The target is a transcriptional regulator of the MarR family. The site in question combines an exposed loop, the start of the helix that follows it, and a neighboring patch of strands.

Target sequence: MATLRERKTYRDQVLRVLYEAVEGNRLLGITGAQLRRDLHVPEQDLAAACTYLAGEGLITVDWEPGNTPAMVTLTHEGIRHMEADEESTAESPHTREGLERG

The binder is a helical minibinder of 94 residues.

Starting sequence: SEEFYRLLRELYPSPEEHEIIDRFYKLISRYVARGGEPSEEEVKELIRLAKEDYELVQQVLYNFKNFYEKEEGDEEKVKQYLLLIKQLYKWKAQ

Computed backbone of the complex, before any changes:
């Protein structure tokens, strides 16, 4: 069972992977399978993160039967959310860690 | 549309991915132009592509469906893509 801290981390990671994969293009999404591989997140926790983010209006989700994300796409608000975060002055010394370049 | 198809090719730059995307687009262009439900031969070709790269076929199907749903508002084309998605999942469940 994921902790509150872990659930918040998964949400942020989903948004980040989406934003980087489509380079802010709201017409494009990625599969749930790609998210699972990129994030190494249990399927139930990914589904919960996607449900939360969709409820916030930051993504749209096409679901497979059985509550599995098939396709996940950023909304316009999701893009603005990521771009506002990127404008913050916080600099991370380990920003490249764990990401695959596409 | 043809512009969206080209965008997908830019995101998947390998020749193997292009070959699948191009075959998929040819299949879809014929099916959408004809209308109605997918034929037995169209379903066979979709599944052949999915055997080569399931995730890519899934990705391309949903991206086109969402394009027509969100940008064009074309409910008939959305229904045609959903019928293909249904066939894909029917095959996967076997």

At the outset, the binder's first helix rests against L27 and L28 in the target's loop, while its fourth helix runs across the loop and strands. Each round tests a mutation on the working design, meaning the best variant so far. All structures and binding outcomes here are computed predictions, and none comes from an experiment.

In the first round, with Y62V, the modelled complex seems more loosely bound. The binder's Y62, on helix 4, lies against the target's D62, A70 and M71. Valine probably cannot cover that surface as the ring does, though the variant yields no reliable structure to confirm this.

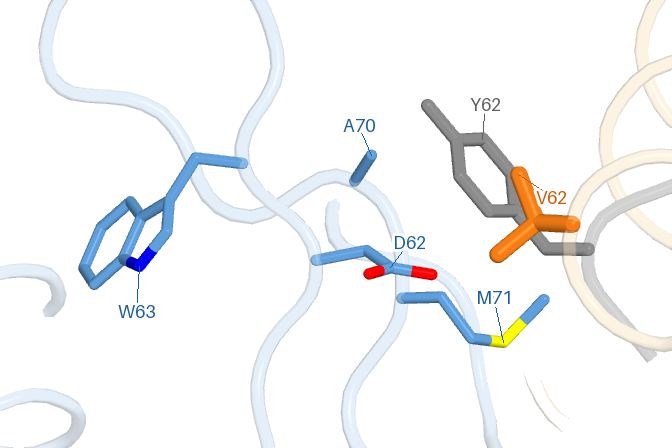
Y62V beside target D62, W63, A70 and M71, with the old side chain in gray, the new one in orange and target residues in blue. The close-ups each come from a single predicted structure, whose polar contacts are dashed; the text follows the consensus of the predictions, so the two can differ.

Next is E71Y, whose predicted effect on binding is about nil. This helix 4 glutamate forms a salt bridge with target R26 and touches L27. Tyrosine makes no lasting contact, and binder Q59 loses its hydrogen bond to the backbone of target G29. The contacts don't explain why these losses cost so little. The glutamate stays.

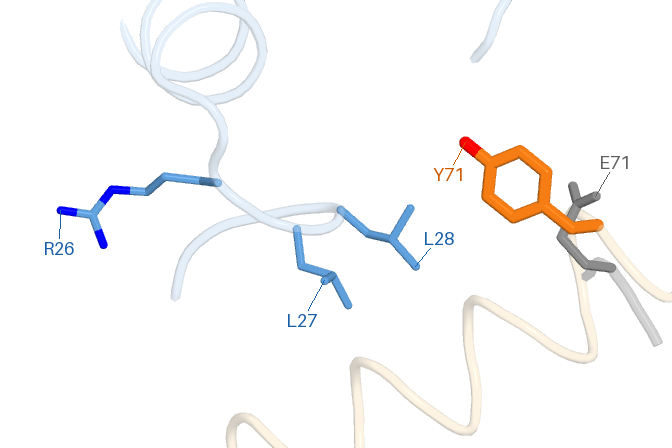
E71Y with target R26, L27 and L28.

Judged against the working design, the Q58Y variant is expected to hold the target more loosely. Q58, also on helix 4, hydrogen-bonds to target E64. A bulky, rigid ring may be unable to reproduce that bond, but the variant's placement is too uncertain to tell.

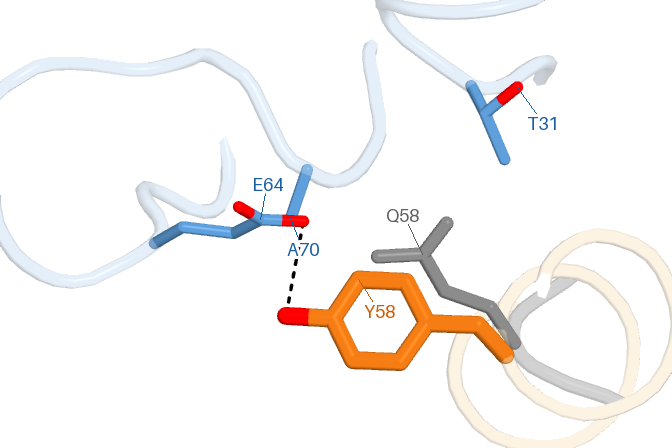
Q58Y with target T31, E64 and A70.

E55G is classed as reducing predicted affinity. From helix 4, E55 hydrogen-bonds to the target's T31 and the backbone of its Q34, and pairs with the positive charge of its R37. Glycine has no side chain for these jobs and tends to destabilize helices. Either could matter, as the model settles on no clear arrangement.

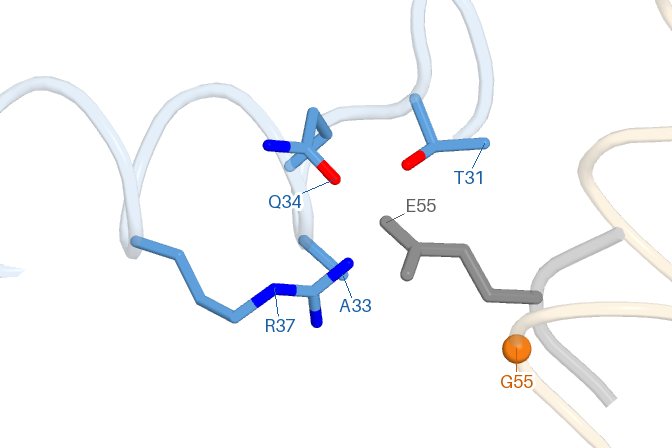
E55G with target T31, A33, Q34 and R37.

The thing to know about E55W is that it weakens the computed interaction. There is again no dependable structure, but with both a tiny and a large replacement faring worse, glutamate's charge and hydrogen bonding look more important than its size.

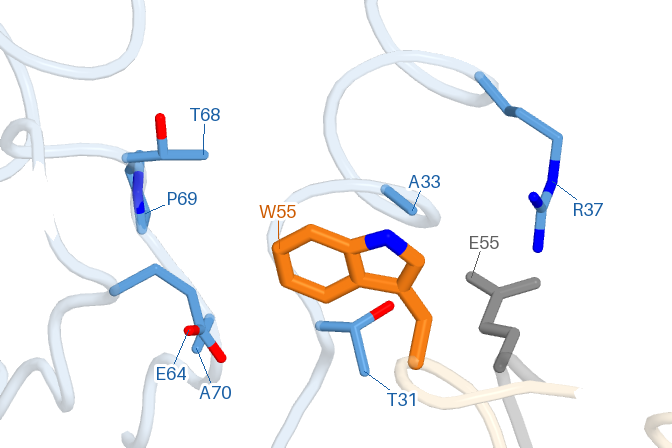
E55W amid target residues including T31, A33, R37 and E64.

Should F4V be made, recognition of the target is predicted to improve. F4, on helix 1, leans on target L27 and L28. Valine has no consistent contact there, but binder L7 now reaches L27, so removing the ring may let the helix settle better against the loop. F4V joins the working design.

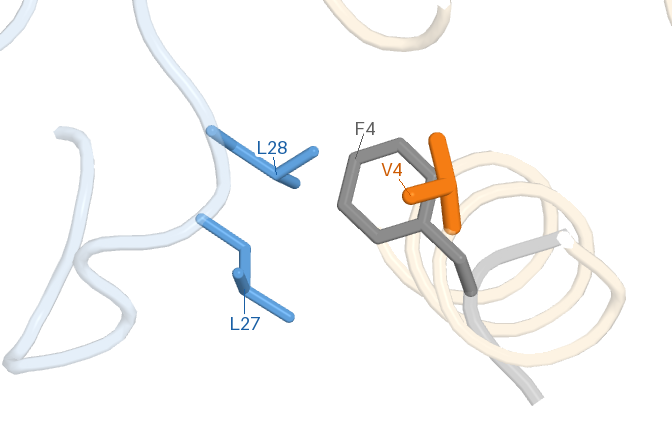
F4V with target L27 and L28.

With L7Y, the complex seems less tightly bound in the model. L7, on helix 1, now nestles among target N25, L27 and L28, whereas tyrosine keeps only N25 and L28. Binder F67 picks up L27, but binder Q59 and K70 lose their packing against target M71 and T60, respectively. The larger ring may shift the whole binder, and leucine is retained.

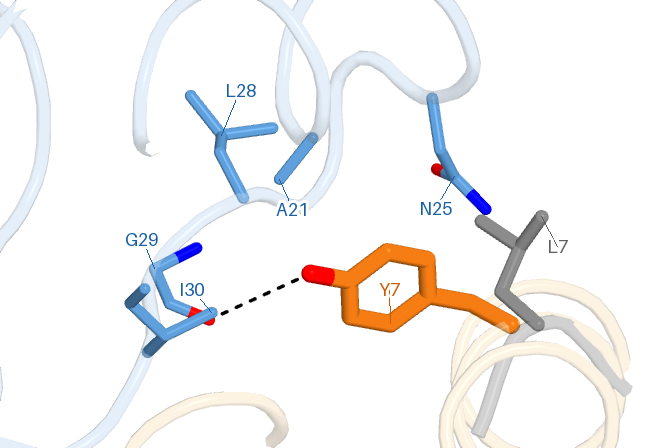
L7Y near target N25, L28, G29 and I30, with the old binder laid onto the new pose.

For Q59A, the computed effect on binding is favorable. This helix 4 glutamine began with hydrogen bonds to the target's loop, but in the working design it simply rests on target T31 and M71. Alanine only grazes them, while binder N63 gains contact with M71. A small side chain plausibly lets the helix sit closer, and Q59A is carried forward.

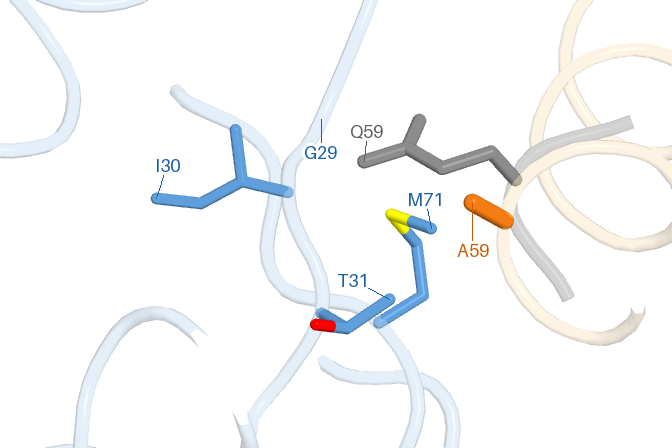
Q59A with target G29, I30, T31 and M71.

Tried on this updated working design, E55G gives a looser predicted hold. Glutamate's hydrogen bond to target T31, packing against A33 and salt bridge with R37 give way to a faint brush with T31. Binder N63 also loses target M71. This supports the idea that E55 is a polar anchor.

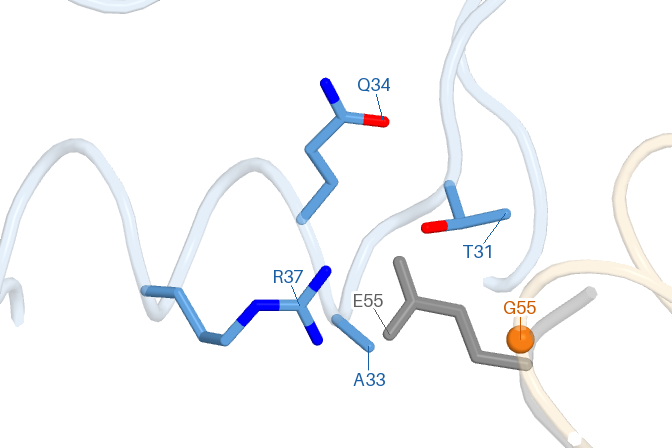
E55G in the updated design, with target T31, A33, Q34 and R37.

E3M comes out as roughly neutral for predicted affinity. Both side chains, near the start of helix 1, lie against target L27, so a greasier residue apparently adds little here. The working design keeps E3.

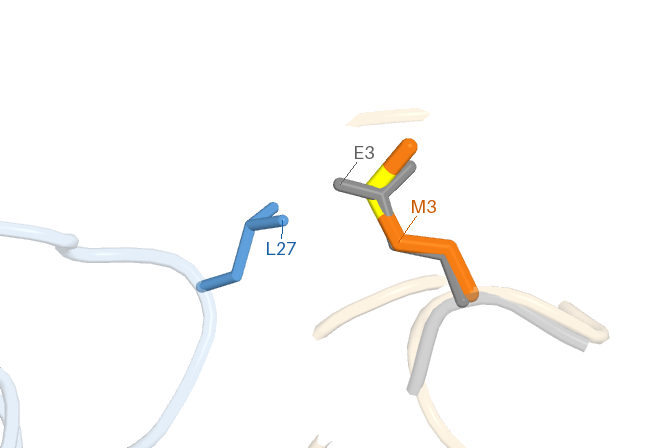
E3M with target L27.

What A59E does is greatly weaken the modelled interaction. Glutamate touches target T31 and M71 more fully than alanine, and binder L8 gains target L28, but binder N63 loses M71. Glutamate likely restores glutamine's bulk and adds the cost of partly burying an unpaired charge. Alanine stays.

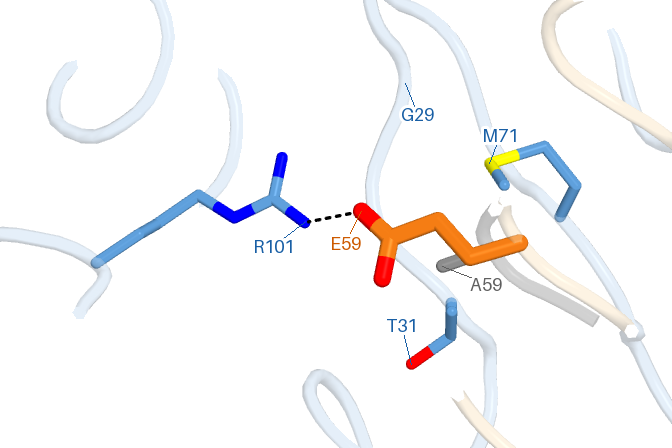
A59E with target G29, T31, M71 and R101.

If Y12F is made, recognition is expected to deteriorate. Y12, in the binder loop after helix 1, only skims target T31, and phenylalanine makes no persistent contact. The missing hydroxyl seems to matter, but so light a contact doesn't explain why.

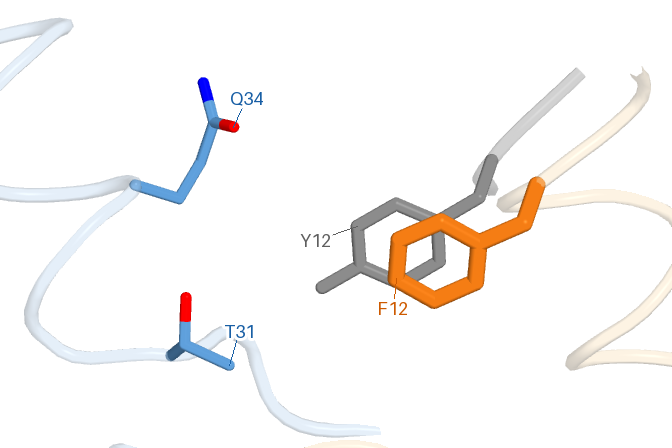
Y12F with target T31 and Q34.

With L7F, the predicted complex seems more loosely bound. The ring keeps target L28 but trades L27 for V22, while binder V4 gains L28. Both aromatics tried at position 7 lose L27, which suggests that leucine's shape better suits this loop.

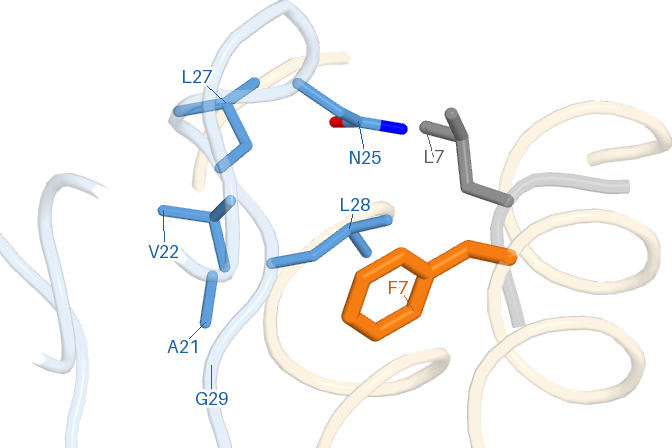
L7F among target residues including V22, N25, L27 and L28.

Y54L has essentially no computed effect on binding. The helix 4 tyrosine hardly reaches target E64, and leucine finds no regular partner, as fits a position at the interface's edge. The mutation is not kept.

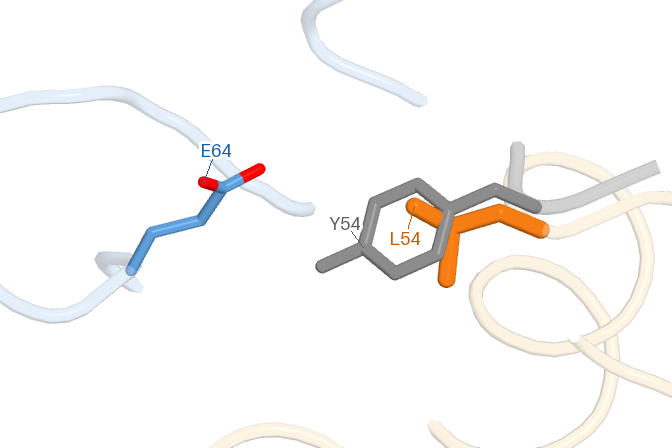
Y54L with target E64.

Compared with the working design, the L11K variant has a firmer predicted hold. Like leucine, this helix 1 lysine packs against target L28, but it also hydrogen-bonds to the backbone of target G29. Its carbon chain can serve the greasy contact while its amine reaches a carbonyl, which may explain the gain. Elsewhere, binder L8 meets target L28, and binder E71 regains the salt bridge to target R26 seen at the start. L11K is kept.

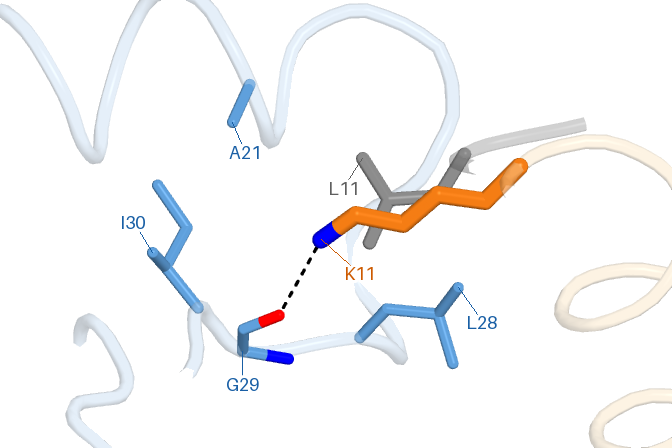
L11K with target A21, L28, G29 and I30.

E55Y is predicted to be affinity-reducing. Tyrosine still touches target A33 but gives up the hydrogen bond to T31 and the salt bridge with R37. A neutral ring appears to be a poor substitute for the carboxylate, so E55 remains.

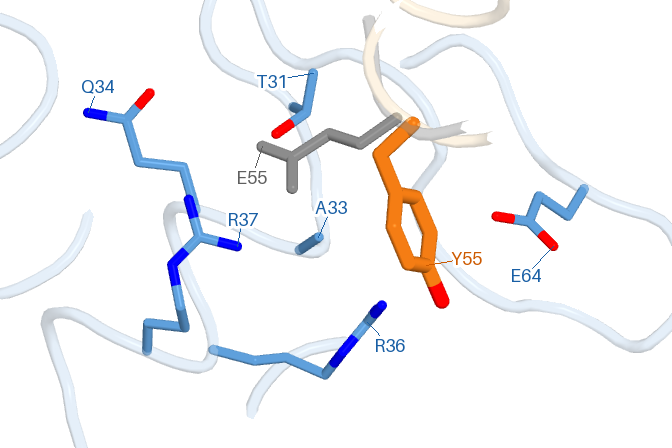
E55Y amid target residues including T31, A33, Q34 and R37.

The best design of the series carries F4V, L11K and Q59A. It ranks far above the start in predicted binding, and its interface is modelled with confidence.

Final sequence: SEEVYRLLREKYPSPEEHEIIDRFYKLISRYVARGGEPSEEEVKELIRLAKEDYELVQAVLYNFKNFYEKEEGDEEKVKQYLLLIKQLYKWKAQ

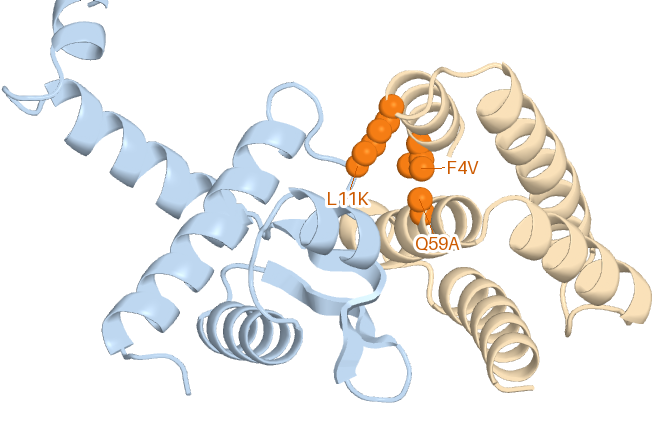
The whole final complex, with the target in pale blue, the binder in pale orange and side chains that differ from the start as orange spheres.

For this target, the predictions favor a binder whose fourth helix offers a glutamate at 55 for target T31 and R37, a glutamine at 58 for target E64, and a broad tyrosine ring at 62 over target D62, A70 and M71. Position 59 does best as a small alanine. Binder N63, K65, N66, K70 and Y89 also make contacts, though their importance is untested, while positions 3, 54 and 71 each tolerate the one replacement tried.

Along the target's L27 to G29 loop, the models prefer non-aromatic side chains on helix 1: valine at 4, leucine at 7, and at 11 a lysine that can both pack and hydrogen-bond. They also favor keeping the tyrosine at 12. The things to avoid, by these predictions, are rings at binder positions 4, 7 and 58, shrinking Y62, losing the carboxylate at 55 and, above all, a glutamate at 59.